Mutating a minibinder against an Actinomyces VapC toxin

The surface this binder covers is mostly helical, with leucine, valine, isoleucine and tyrosine side chains alongside charged ones. It belongs to a VapC family toxin from a type II toxin-antitoxin system of Actinomyces. The binder is a 63-residue minibinder with three helices.

Target sequence: MIILDTNVISELAKATPDSNVYSWLKSSAPGEVGLTAISMQELWVGVLLLPDGRRRRDLIELITYVEEVYSTVLCPFTLDAAKMTARVLARRRAIGRPISIADAQIAGTCLSGGHILATRNVRDFAGVEGLQVLDPFVIEPRPIDAAAQTQFHSRNGSVDA

Starting binder sequence: MKEISMKTAVIILAIMLGPDKEEVIEFLEEMLKEIEEDPDLGFTEEDKEFIKKMIEKLKEYEK

All structures and binding effects described here are computed, and none is measured. Each round mutates the running best, which at first is the starting design, and mutations always refer to the binder.

Round 1 combines F43Q, F50W and E60F. Loop residue F43 rests against target K26, while in helix 3, F50 contacts target L62 and E60 forms a salt bridge with target R54. The modeled interface after these mutations is plausibly less stable, so they are dropped. The variant cannot be placed reliably on the target. Losing the charge pair or reshaping either phenylalanine contact could be responsible.

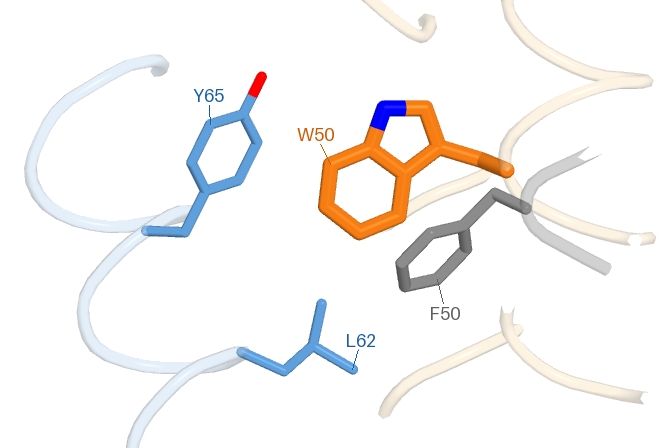
F50W near target L62 and Y65, with the old side chain gray, the new one orange and target residues blue. Here and below, any dashes link polar atoms that lie close in one sampled model; a bond that most other predictions lack is treated as absent in the text.

Round 2 tries E34Q, L41V and F50H. E34 in helix 2 hydrogen-bonds to target Y22 and pairs with target K26, loop residue L41 lies against target K26 and S27, and F50 meets target L62. The set yields a binder predicted to grip the target less firmly than the running best. Its new contacts are uncertain, though the lost charge and reduced nonpolar surface are both possible causes.

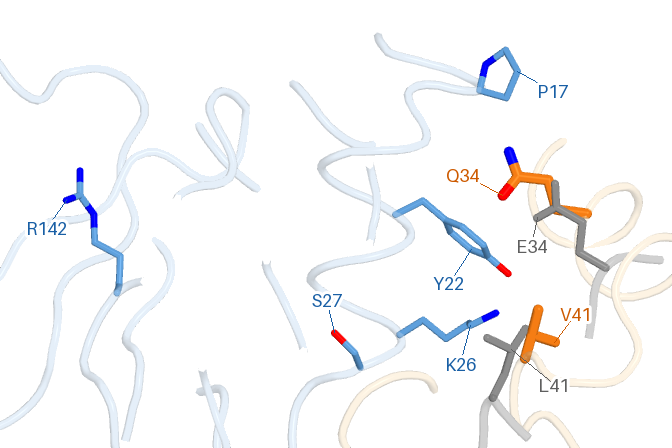
L41V and E34Q with target P17, Y22, K26 and S27.

Round 3 makes only F43Y, in the loop that leans on target K26. In the model, it appears to impair binding. No dependable arrangement of the complex emerges. Tyrosine differs by just a hydroxyl, so the site may have little tolerance for extra polarity or length at the ring's tip.

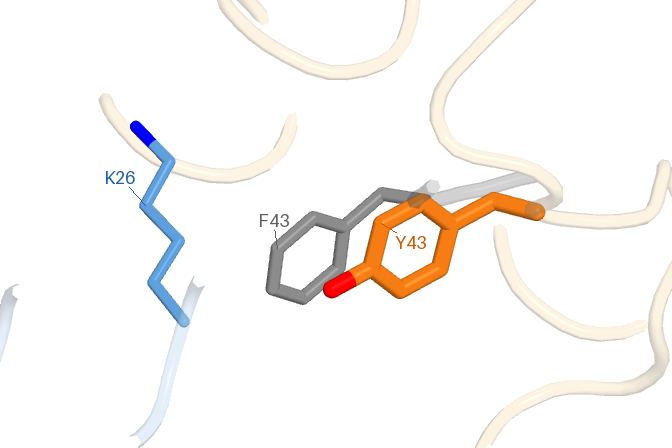
F43Y beside target K26.

Round 4 brings L13W, A14S and Y61E. In helix 1, L13 contacts target L62 and I63, and A14 contacts target L12. Y61, in the tail, lies along target R54 and R55 and hydrogen-bonds to target D58. Note on this set: it weakens predicted affinity. The binding geometry is unresolved, leaving crowding by tryptophan, a hydroxyl in nonpolar surroundings and loss of the tyrosine ring as candidate explanations.

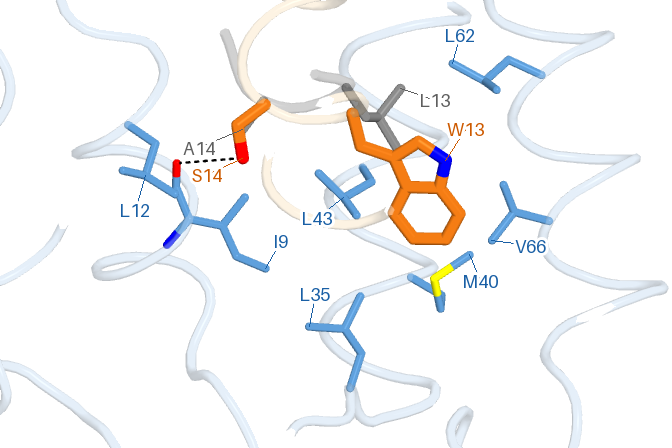
L13W and A14S with target I9, L12, L43 and L62.

Round 5 tests L41S, at the loop leucine touching target K26 and S27. Following this mutation, the binder is expected to bind about as tightly as the running best, which stays in place. Serine only grazes target K26, and binder E34 loses its bonds to target Y22 and K26. These contacts seem to contribute little here.

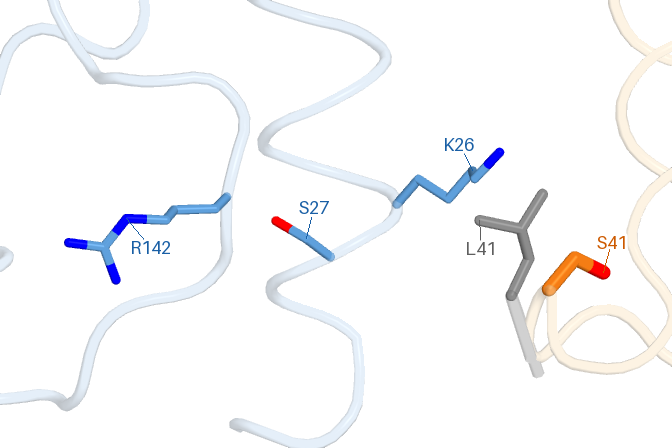
L41S with target K26, S27 and R142.

Round 6 joins S5Q, I11Y and L13I. Loop residue S5 brushes target Y70. In helix 1, I11 sits against target Y22 and L25, and L13 against target L62 and I63. In silico, the combination should lower affinity, and it is set aside. Without a trustworthy model of the complex, contacts cannot show which mutation is responsible.

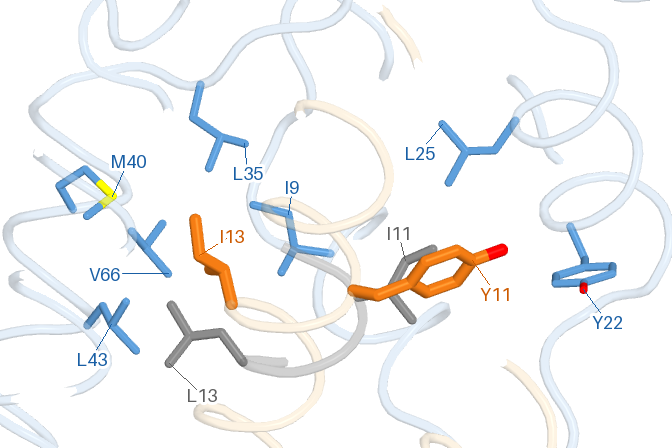
L13I and I11Y with target I9, Y22, L25 and L43.

Round 7 introduces I4W, I15M and F43D. Loop residue I4 contacts target Y65 and makes a backbone hydrogen bond to target Y70, I15 in helix 1 just reaches target L12, and F43 meets target K26. The computed interface is plausibly less stable afterward. Placement is uncertain, but tryptophan may be too bulky, or aspartate may be a poor substitute for a ring even near a lysine.

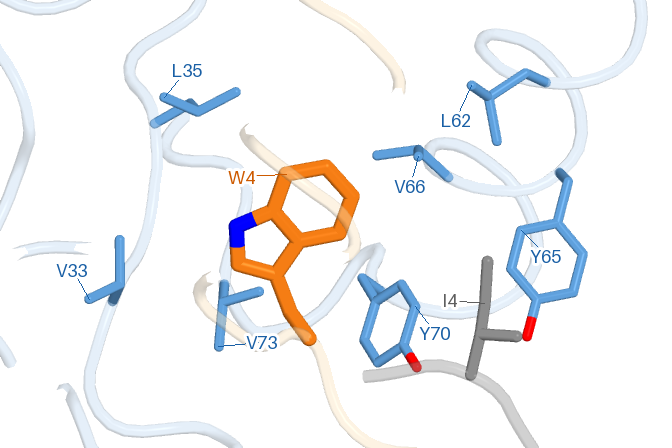
I4W laid onto the earlier design's pose, with target Y65, V66, Y70 and V73.

Round 8 applies S5Y, K7R and E23R. S5 skims target Y70, K7 in helix 1 hydrogen-bonds to the backbone of target K26, and E23 in helix 2 touches target A15. These yield a binder expected to hold the target less firmly than the running best. The prediction settles on no clear binding mode, so contacts offer no explanation.

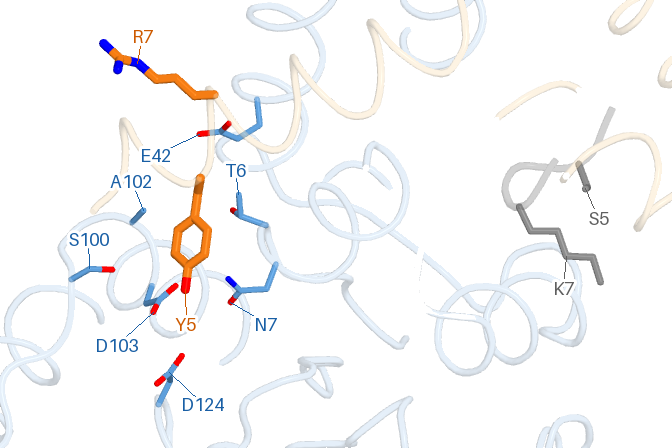
K7R and S5Y laid onto the earlier design's pose, with target T6, N7, E42 and D103 among the residues drawn.

Round 9 groups I4K, M6I and E60V. I4 lies on target Y65, M6 in helix 1 nestles among target L35, V66, Y70 and V73, and E60 pairs with target R54. Modeled together, they appear to impair binding, and the starting design stays. The new contacts are unclear. Branched isoleucine may fit less well than flexible methionine, but its effect is not isolated.

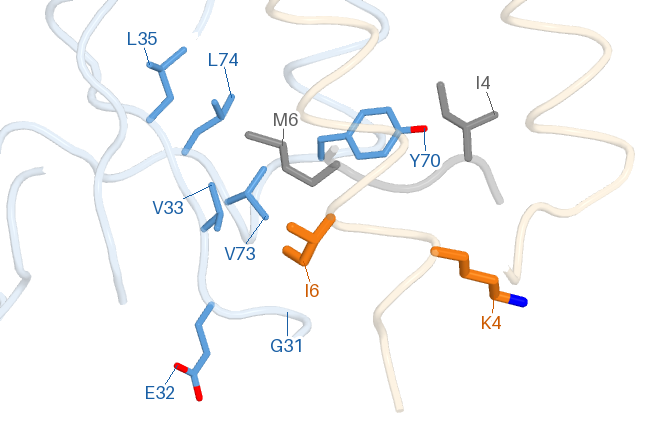
M6I and I4K with target V33, L35, Y70 and V73.

Round 10 takes L13I alone, at the helix 1 position facing target L62 and I63. Note on L13I: it improves predicted affinity and enters the running best. Isoleucine keeps both contacts and adds target L43 and L59, although binder M1 leaves target Y65. Branching closer to the backbone probably suits the shape of this nonpolar patch. The setback in round 6 therefore seems to involve the accompanying mutations.

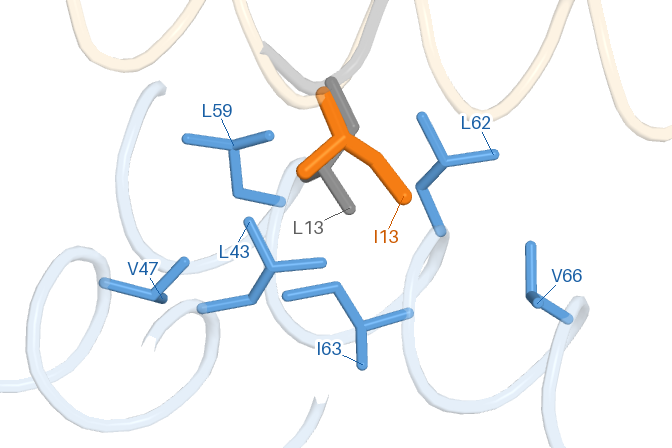
L13I with target L43, L59, L62 and I63.

Round 11 combines G18E, K57D and E60Q. G18, at the end of helix 1, lightly touches target A13 and R55. In helix 3, K57 and E60 form salt bridges with target D58 and R54, respectively. The predicted interface is plausibly less stable, and the set is dropped. E18 makes a backbone hydrogen bond to target R55, but both bridges vanish, and binder Y61 loses its contact with target R55 and its bond to target D58. Poorer charge matching is the likely cost.

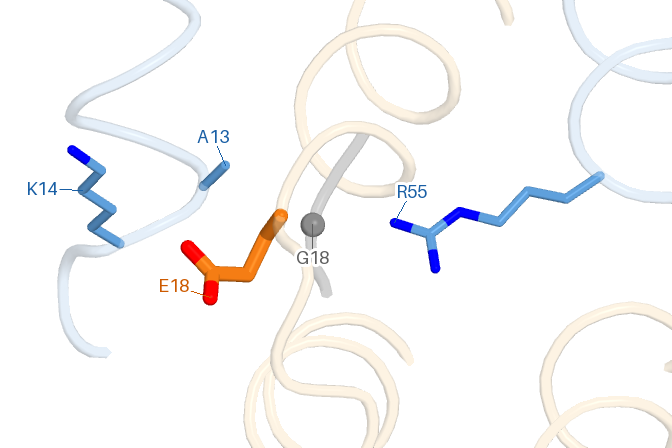
G18E with target A13, K14 and R55.

Round 12 tries K7R, E34D and Y61D. K7 now touches target L25 and K26 and bonds to the target backbone at K26 and S28. E34 engages target Y22 and K26, and Y61 engages target R54, R55 and D58. The resulting binder is computed to grip less firmly than the running best. R7 keeps the backbone bonds, and D34 keeps only the salt bridge. D61 pairs with target R54, but binder E60 loses that pairing, and binder I11 leaves target Y22. A relocated salt bridge may not repay the loss of tyrosine's broader contacts.

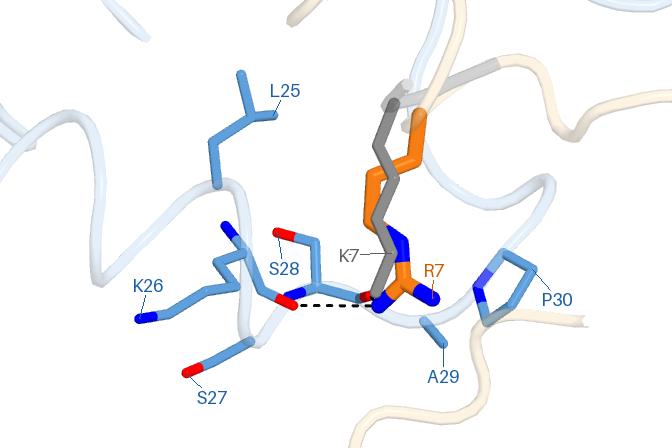
K7R with target L25, K26, S28 and P30.

Round 13 puts K7R with P19L and M31F. K7 bonds to the target backbone at K26 and S28, loop residue P19 grazes target R55, and M31 in helix 2 just reaches target Y22. As modeled, the set appears to enhance binding, and all three mutations are carried forward. R7 adds a bond to the backbone of target L25, L19 makes a backbone hydrogen bond to target R55, and F31 rests on target K26. Binder E30 gains contact with target P17, while binder E34 loses its bond to target Y22. Arginine's extra donors, a backbone freed from proline and the new ring could each help.

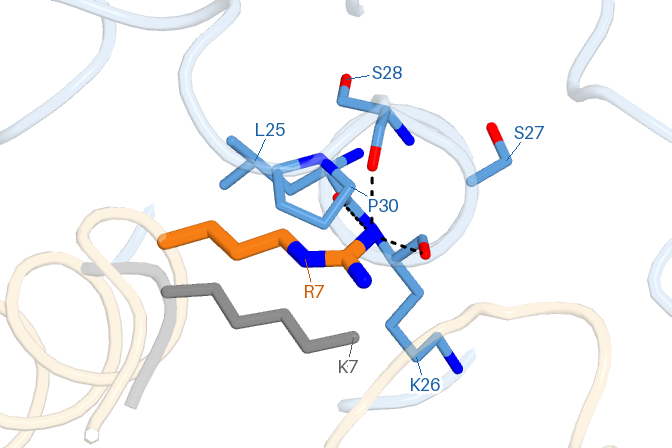
K7R with target L25, K26, S27 and S28.

Round 14 makes I13Y, D20N and D38L. I13 sits among target L43, L59, L62 and I63. In the loops, D20 brushes target R55 and D38 has no lasting target contact. Following these mutations, the binder is predicted to bind far less tightly, and they are discarded. Y13 reaches target I9 and V47 and bonds to the backbone of target L43, and the binder's N-terminal region gains contacts. However, binder L17 leaves target G46 and V47, and binder F27 leaves target P17. The large ring may shift helix 1, though removing the aspartates could also matter.

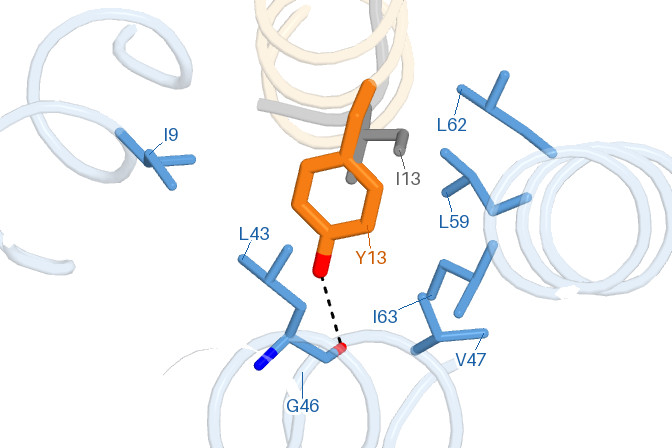
I13Y with target I9, L43, G46, V47 and L59.

Round 15 tests L58A, at a helix 3 leucine with no persistent contact to the target. In silico, it should raise affinity by a large margin, and it joins the running best. Alanine makes no steady target contact either, but binder Y61 now presses against target D58, and binder K63 gains a backbone hydrogen bond to target R55. The effect looks indirect, with the smaller side chain perhaps letting the tail settle closer.

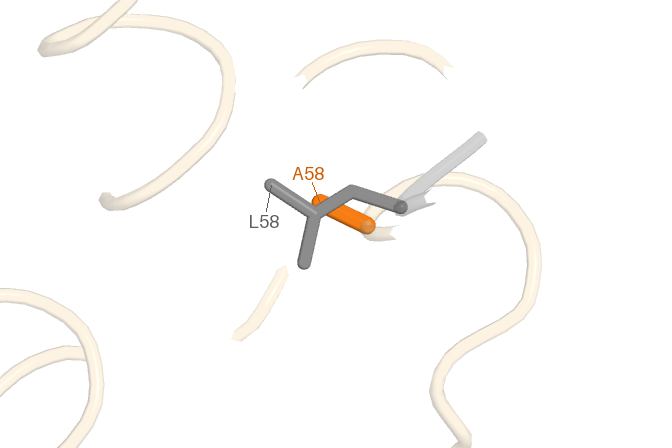
L58A, with no target residue near enough to be drawn.

Round 16 tries I15V in helix 1, where isoleucine now only skims target Y22 and R55. The modeled interface is plausibly as stable as before, and the mutation is not kept. Valine grazes target L12, and binder L19 picks up target K14. The missing methyl group probably matters little at so marginal a contact.

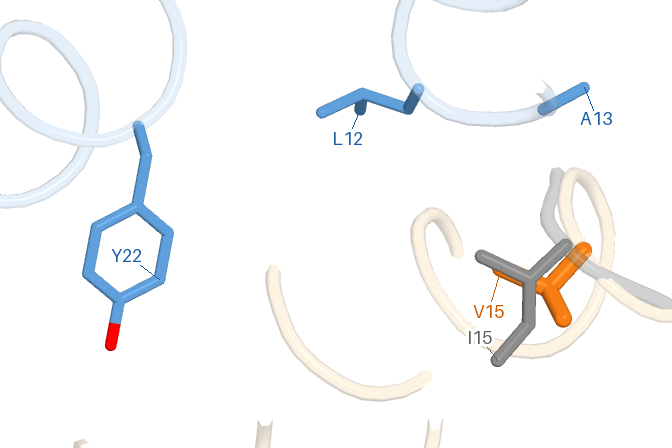
I15V with target L12, A13 and Y22.

Round 17 isolates S5Q, at the loop serine that brushes target Y70. It yields a binder predicted to grip less firmly than the running best, so serine stays. Glutamine makes only glancing contact with target P30 and Y70, which does not explain the decline. Rounds 6 and 8 also enlarge this residue and fare worse, consistent with a preference for a small side chain.

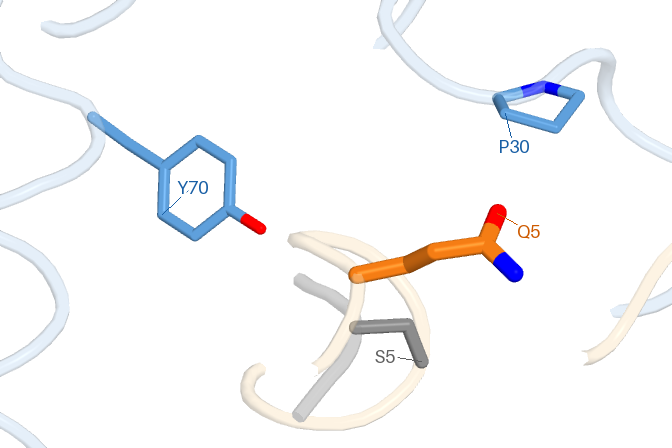
S5Q with target P30 and Y70.

Round 18 combines I11Y, E34D and D40S. I11 lies against target Y22 and L25, E34 pairs with target K26, and loop residue D40 has no regular target partner. In the model, the set appears to leave binding about the same, and it is not adopted. Y11 retains both contacts, D34 keeps the bridge and hydrogen-bonds to target Y22, and binder F27 loses contact with that tyrosine. Gains and losses may cancel.

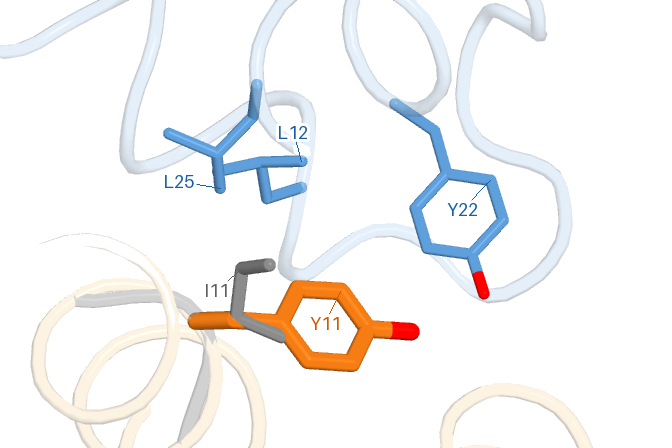
I11Y with target L12, Y22 and L25.

The best design overall comes from round 15 and carries K7R, L13I, P19L, M31F and L58A. It is predicted to bind far better than the start, with a confidently modeled interface.

Final binder sequence: MKEISMRTAVIIIAIMLGLDKEEVIEFLEEFLKEIEEDPDLGFTEEDKEFIKKMIEKAKEYEK

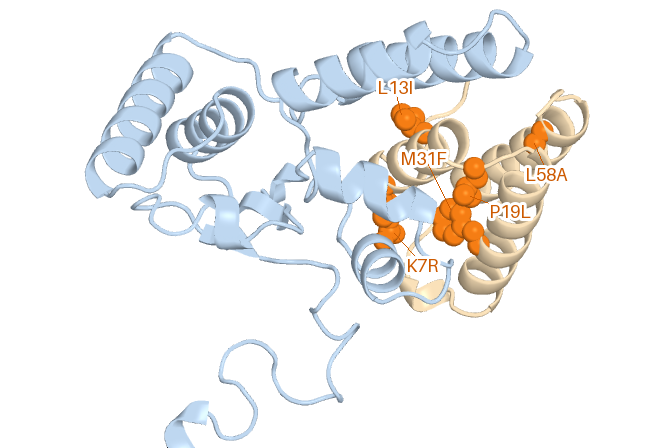
The whole final complex, with the target pale blue, the binder pale orange and side chains that differ from the start as orange spheres.

The predictions favor a nonpolar face on binder helix 1. M6 sits among target L35, V66, Y70 and V73, I13 among target L43, L59, L62 and I63, and I11, I12, A14, M16 and L17 extend that face. Isoleucine is preferred to leucine at position 13, and sets placing a large aromatic there fare worse.

Around target K26, the favored binder has phenylalanine at 43 and an acid at 34. Arginine at 7, leucine at 19 and phenylalanine at 31 are supported only as a group. Near target R54, R55 and D58, the predictions favor keeping binder K57, E60 and Y61, with a small alanine at 58. Binder positions 15 and 41 tolerate valine and serine, respectively. The models argue against tyrosine at binder position 43 and glutamine at 5 and, less directly, against removing helix 3's charges or replacing Y61 with an acid.